Researcher: The target is the addiction module toxin RelE: MRIIKEAMLHNAALRHPRARGWLVDWMLVVRSAHWTSFVDLKKVYSTADLVRVQSGRNVVVFNACGNAFRLIVAIHFNRKIAYTLCFLTHAEYSKNR

The starting minibinder is: QSEAERLGVAEILLEFSGVGFKIADDVVRENPGLSKEELIDIALARMRAYRKKNVKTPLGKMAERVAEQNDRAFFEAAVEEALEEQRRRAQQ

This is the structural model for those sequences.
């Protein structure tokens, strides 16, 4: 898939050096991925969640570094695009959904 | 950026991506025979017009600044996919 907003991931790695290895691996996996649905994605990222936001659109929430962080991504499976939205600590995500 | 601002920006960026795919599909359909680069330039202009009309709040302006840094990369992908879909349909 193509990843949009890769700069956000690089900035997230600067803010959270412990997440750098996971973020690099995530980018490598996603770039080579041929997922047609969330079911395919979940075979690779078994703890990922498909979450509906207020607009009615879906996002995928990845658990990074076990339970330490959340990566929120709009994945358009039919367009083969992963649009990175934000990277949060577990505490930040829990407070704001 | 604060925690609340990051989440608000993320929601608006999600909206922009949905609008962006619609723009790409419309531009490709409406302009047969144009090059990918010409289609991308039209799509970029339409996205700018959309935001000029619809983005009014400080949080929306922040999301716009973030999205603008990535709009060309987005429309390179979205226009190419729309062209590929058009080709697939023409072969059926």
């Amino acid at each position: 898939m193509r990843i949009i907003k890769e700069a956000m991931l690089h900035n997230a790695a600067l803010r959270h050096p412990r997440a750098r290895g996971w973020l690099v691996d995530w980018m490598l996996v996603v770039r080579s991925a041929h997922w047609t649905s969330f079911v395919d994605l979940k075979k690779v990222y078994s703890t990922a969640d498909l979450v509906r936001v207020q607009s009615g659109r879906n996002v995928v929430v990845f658990n990074a570094c076990g339970n330490a962080f959340r990566l929120i991504v709009a994945i358009h499976f039919n367009r083969k695009i992963a649009y990175t939205l934000c990277f949060l600590t577990h505490a930040e995500y829990s407070k704001n959904r | 950026q604060s925690e609340a601002e990051r989440l608000g920006v993320a929601e608006i960026l999600l909206e922009f991506s949905g609008v962006g795919f619609k723009i790409a599909d419309d531009v490709v359909r409406e302009n047969p025979g144009l090059s990918k680069e010409e289609l991308i330039d039209i799509a970029l202009a339409r996205m700018r017009a959309y935001r000029k009309k619809n983005v009014k709040t400080p949080l929306g302006k922040m999301a716009e600044r973030v999205a603008e840094q990535n709009d060309r990369a987005f429309f390179e992908a979205a226009v190419e996919e729309a062209l590929e879909e058009q080709r697939r349909r023409a072969q059926q």

Modeller: All structures and binding outcomes here are computed predictions, with no experiments behind them.

Researcher: The binder's A78, on helix 3, only grazes the target's R79 and I81. Would A78R help or hurt the interaction?

Modeller: It is predicted to hurt badly. No reliable pose emerges, but a long, positive arginine may both crowd the site and repel the target's R79.

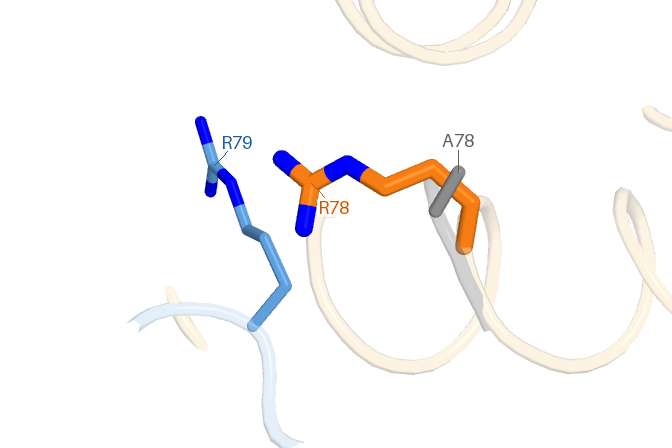
A78R is shown by target R79, with the old side chain gray, the new one orange and the target's residues blue. These views use one predicted model apiece and draw its polar contacts as dashes; a bond that most other predictions lack is treated as absent in the text.

Researcher: On helix 1, the binder's L7 rests against the target's L88 and N96. How would binding shift with L7G?

Modeller: It is predicted to weaken, leaving the pose uncertain. Glycine presumably gives up that packing and may loosen the helix.

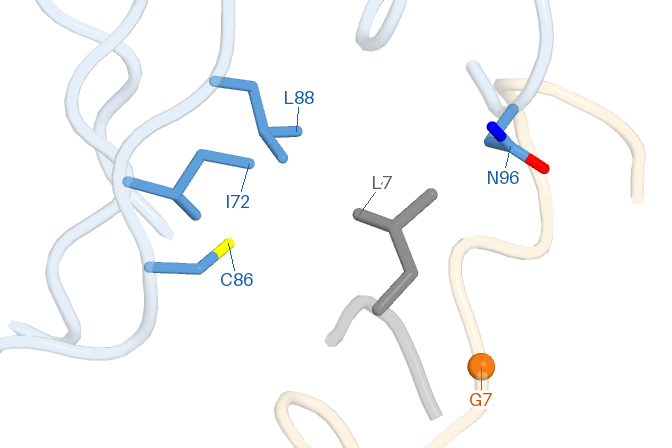
L7G is overlaid on the earlier pose, near target L88 and N96.

Researcher: The binder's A77 sits against the target's R2 and I81. How does A77W compare with the best design so far?

Modeller: It probably underperforms. Its contacts cannot be placed with confidence, though tryptophan may be too bulky for a space that suits alanine.

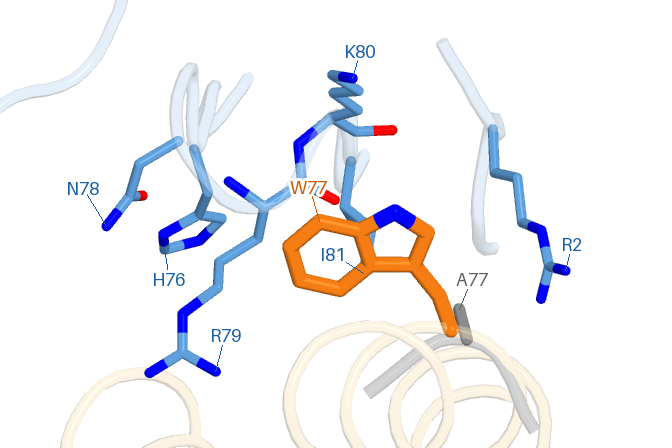
A77W is overlaid on the earlier pose, near target R2, R79 and I81.

Researcher: The binder's N70, on helix 3, touches the target's K5. Is N70W likely to hurt?

Modeller: Yes, predicted binding weakens. Without a dependable pose, I can only suggest that the large ring fits poorly where a small polar amide sat.

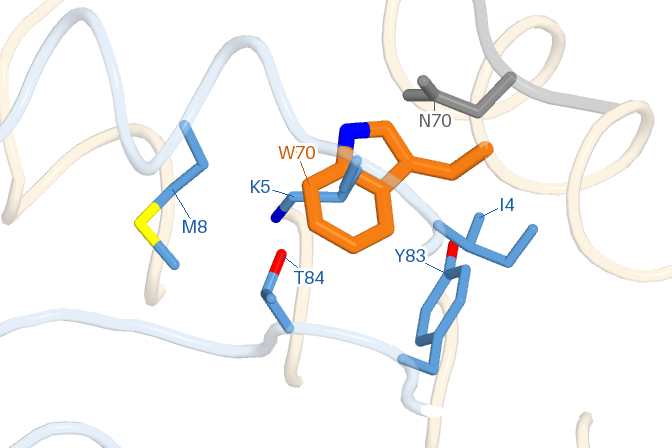
N70W is overlaid on the earlier pose, near target I4, K5 and Y83.

Researcher: The binder's E3, on helix 1, hydrogen-bonds to the target's N96 but lies against its E92, another negative residue. Would E3W help or hurt?

Modeller: Neither, really, in the prediction, so E3 stays. Tryptophan contacts the target's I72, C86, L88, Y93 and N96. The binder's R6 and L13 gain packing while its L7 and A10 lose some, so gains and losses may cancel.

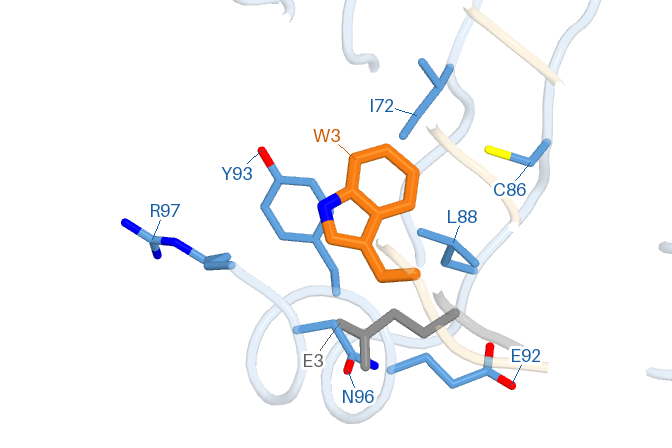
E3W is shown near target L88, E92 and N96, with the old binder overlaid on the new pose.

Researcher: The binder's F21, on helix 1, nestles against the target's H76, R79 and I81. How would binding shift with F21K?

Modeller: It is expected to weaken sharply, and no clear pose forms. Lysine likely sacrifices nonpolar packing while bringing positive charge near the target's R79.

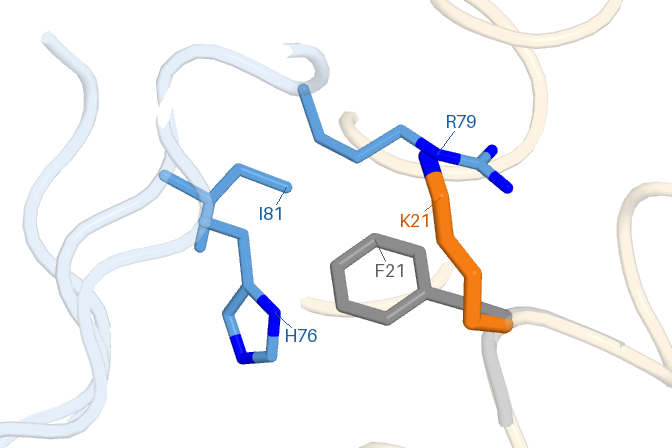
F21K is overlaid on the earlier pose, near target H76, R79 and I81.

Researcher: Back at the binder's A77, beside the target's R2 and I81, how does A77Q compare?

Modeller: It probably falls far short of the best design so far. The pose is unresolved, but glutamine may force a longer, polar group against the target's nonpolar I81.

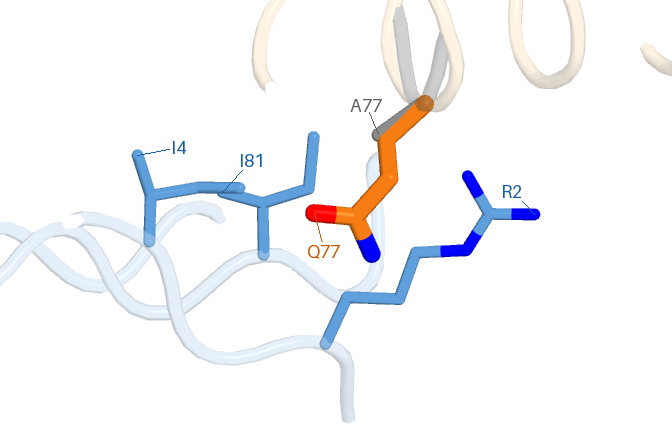
A77Q is overlaid on the earlier pose, near target R2, I4 and I81.

Researcher: F21Y adds a hydroxyl to the binder ring that meets the target's H76, R79 and I81. Is that likely to hurt?

Modeller: Yes, the predicted loss is large. No trustworthy contacts explain it, though the hydroxyl might lack room or a hydrogen-bond partner.

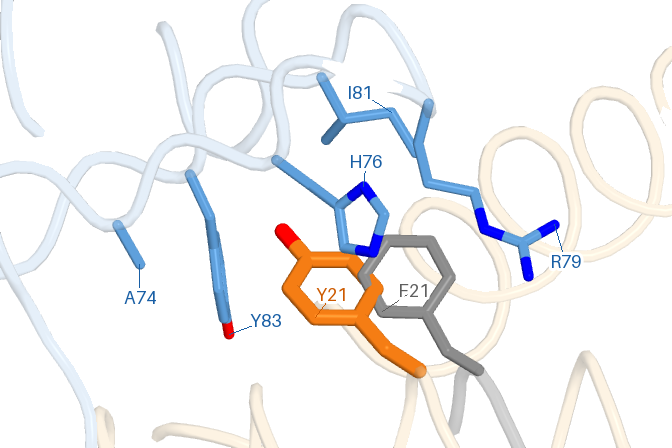
F21Y is shown with target H76, R79, I81 and Y83.

Researcher: The binder's D25, on helix 1, forms a salt bridge with the target's R79. Would D25Y help or hurt?

Modeller: It is predicted to hurt. The new placement is uncertain, but neutral tyrosine cannot keep the charge pairing, which plausibly accounts for the loss.

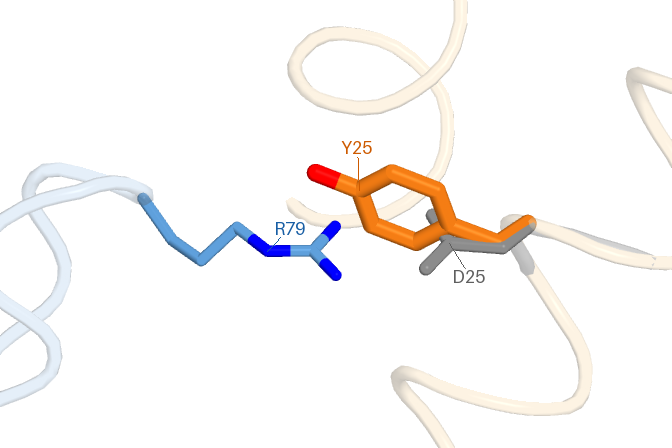
D25Y is overlaid on the earlier pose, beside target R79.

Researcher: How would binding shift with A77V, where the binder's alanine meets the target's R2 and I81?

Modeller: Modelled binding weakens, with no reliable pose. Even valine may be too wide here, and its branching suits a helix less well than alanine does.

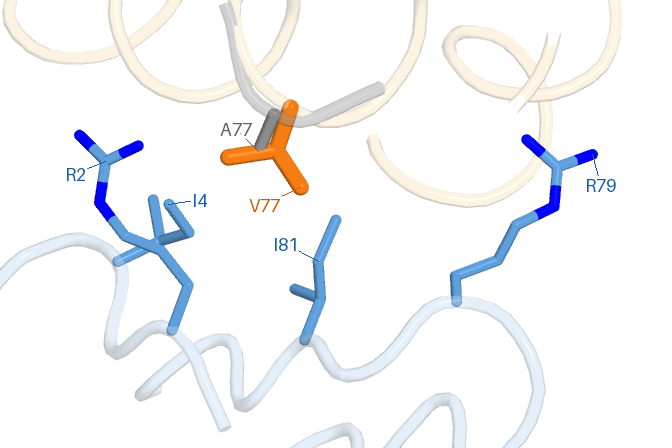
A77V is shown with target R2, I4 and I81.

Researcher: The binder's F74, on helix 3, leans on the target's Y83. How does F74K compare?

Modeller: It probably underperforms by a wide margin, so the start remains the best design so far. The pose is in doubt, but trading aromatic packing for a partly buried charge is a likely cost.

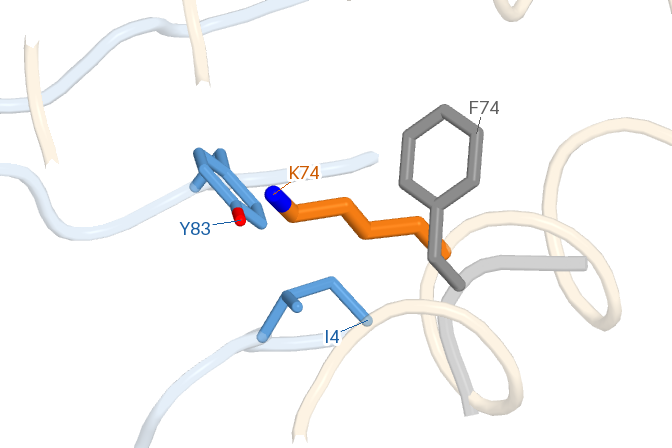
F74K is overlaid on the earlier pose, near target I4 and Y83.

Researcher: The binder's E81, on helix 3, lies against the target's R79. Is E81S likely to hurt?

Modeller: No, it is predicted to help greatly, and the swap carries forward. Serine still touches the target's R79. Elsewhere, the binder's E3 and E15 gain salt bridges to the target's K95 and R57, respectively, and the binder's R6 hydrogen-bonds to the backbone of target F87. The shorter side chain may let the whole binder settle better.

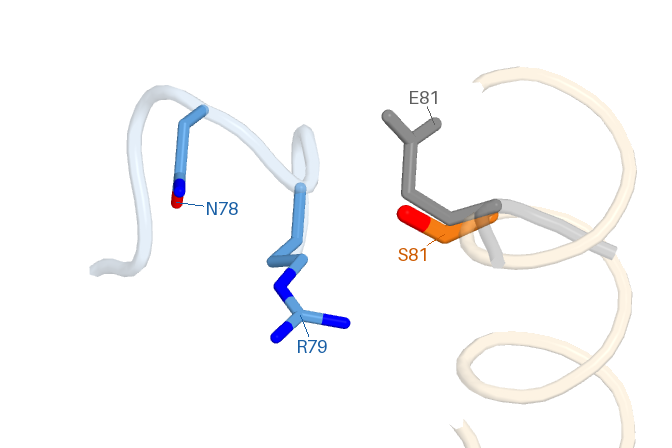
E81S is shown with target N78 and R79.

Researcher: The binder's E3 now pairs with the target's K95 while still pressing against its E92. Would E3A help or hurt?

Modeller: It is predicted to help, and it joins the best design so far. Alanine still touches the target's E92, and relief from repulsion seems to outweigh the lost salt bridge. Tryptophan also removed the charge, but in an earlier design and with some neighbouring packing lost.

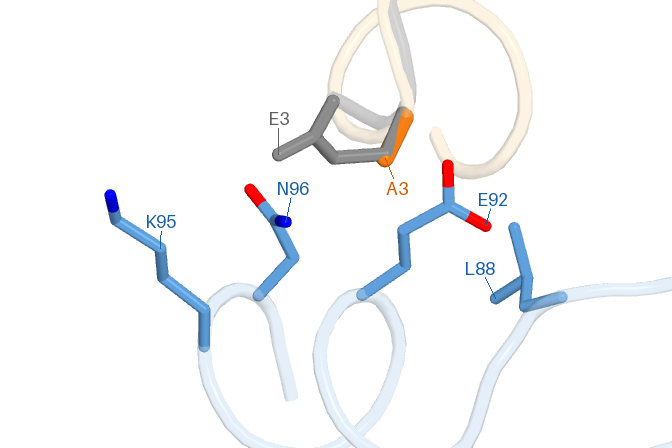
E3A is shown with target E92, K95 and N96.

Researcher: In this design, the binder's A77 still contacts the target's R2 and I81. How would binding shift with A77M?

Modeller: It is expected to weaken. Methionine keeps both contacts and reaches the target's I4, but the binder's E80 loses its packing against target R2. As in the other rounds at this position, extra bulk seems unwelcome.

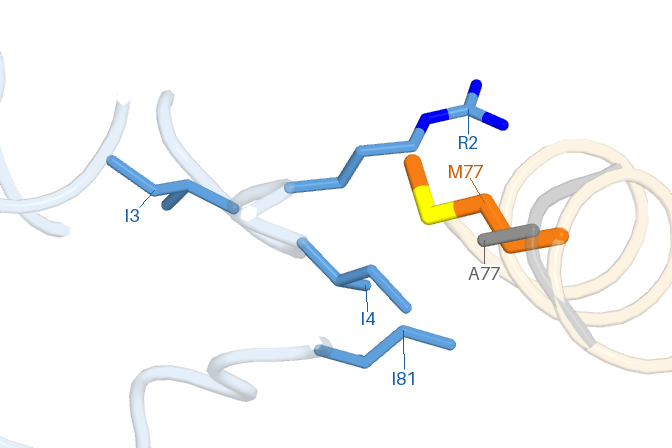
A77M is shown with target R2, I4 and I81.

Researcher: The binder's F21 still meets the target's H76, R79 and I81. How does F21V compare with the best design so far?

Modeller: It probably outperforms it, and is kept. Valine holds the target's H76 and R79 but lets go of I81. The binder's S17 now touches and hydrogen-bonds to target H76, and the binder's L14 reaches target A74. A compact nonpolar residue may let helix 1 sit closer than lysine or tyrosine would, though those swaps were made in the starting design.

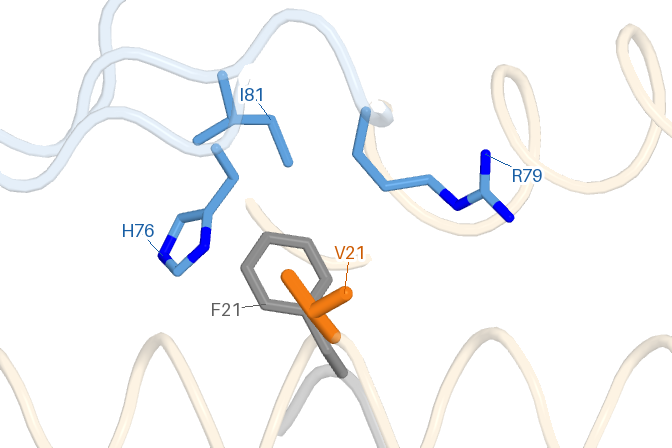
F21V is shown with target H76, R79 and I81.

Researcher: The binder's G18, on helix 1, just brushes the target's R57 and H76. Is G18A likely to hurt?

Modeller: No, predicted binding is about the same, and glycine stays. The added methyl meets the target's R57, apparently too small a contact to matter.

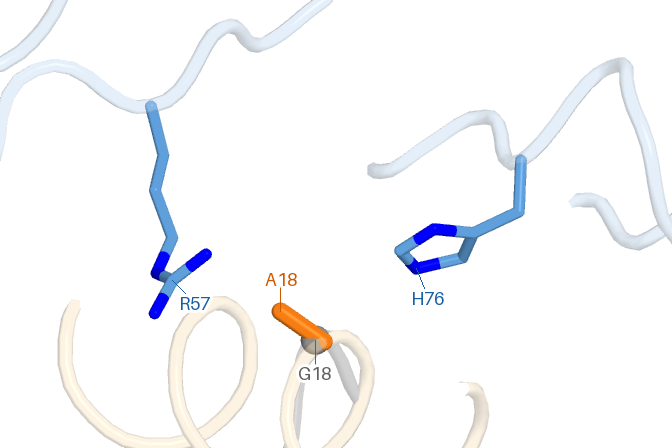
G18A is shown with target R57 and H76.

Researcher: The binder's A82, on helix 3, touches the target's R79. Would A82I help or hurt?

Modeller: Neither, by the prediction, so alanine remains. Isoleucine touches the same residue, and its extra bulk seems to find no new partner.

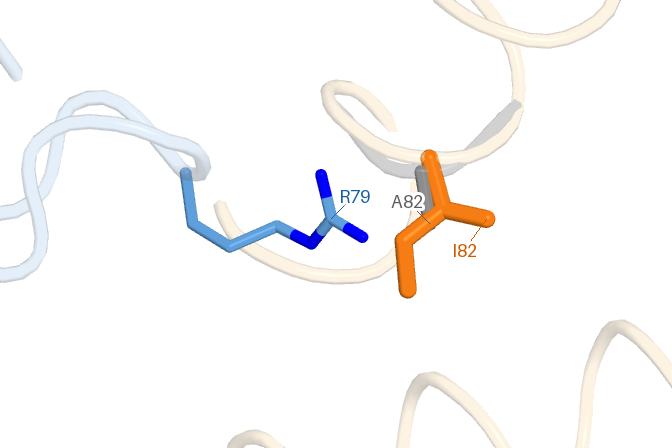
A82I is shown beside target R79.

Researcher: How would binding shift with L7Y, where the binder's leucine rests on the target's L88 and N96?

Modeller: It is not expected to shift, and leucine stays. Tyrosine keeps both contacts, while the binder's L14 picks up target L85. Given the loss with glycine, this position seems to need a sizeable side chain, and either will serve.

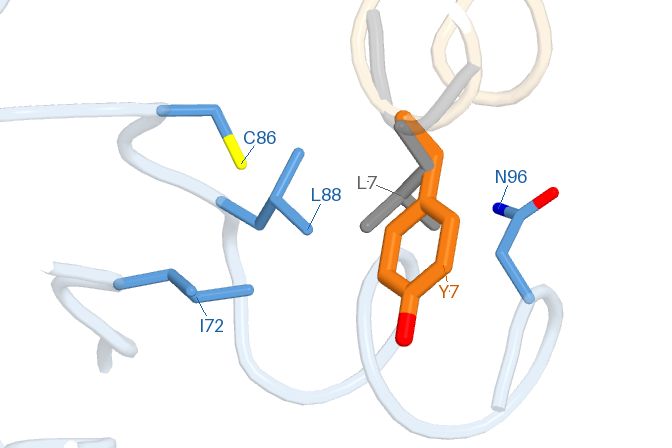
L7Y is shown with target L88 and N96.

Researcher: Which design ranks highest overall?

Modeller: The E3A/F21V/E81S variant, which has a confidently modelled interface and is predicted to bind far better than the start: QSAAERLGVAEILLEFSGVGVKIADDVVRENPGLSKEELIDIALARMRAYRKKNVKTPLGKMAERVAEQNDRAFFEAAVESALEEQRRRAQQ

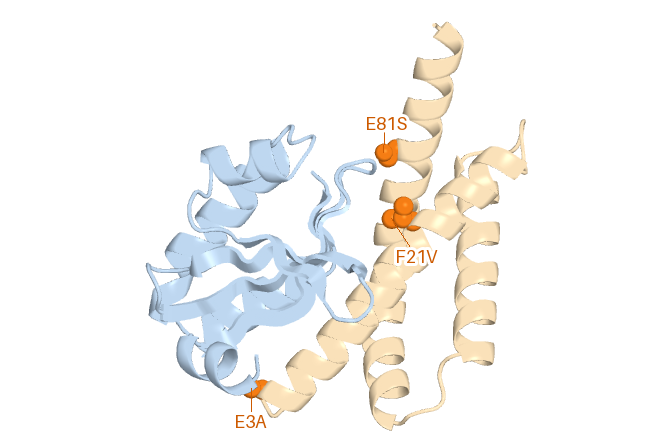
The final complex is shown with the target pale blue, the binder pale orange and the side chains that differ from the start as orange spheres.

Researcher: What does this target want from a binder?

Modeller: The predictions favor nonpolar packing from two helices. On helix 1, the binder's L7, A10 and L14 cover target residues including L88, L85 and V59. On helix 3, the binder's aromatic F74 lies against the target's I4, I81 and Y83. Polar contacts surround these, with the binder's D25 pairing with target R79, its S17 bonding to target H76 and its N70 to the backbone of target K5.

Elsewhere on the binder they favor small side chains: alanine at 3 and 77, valine at 21 and serine at 81. They argue against enlarging A77, putting tryptophan at 70, stripping the side chain from 7, losing the salt bridge at 25, or placing lysine or tyrosine at 21 or lysine at 74. Like charges are also best kept away from the target's E92 and R79.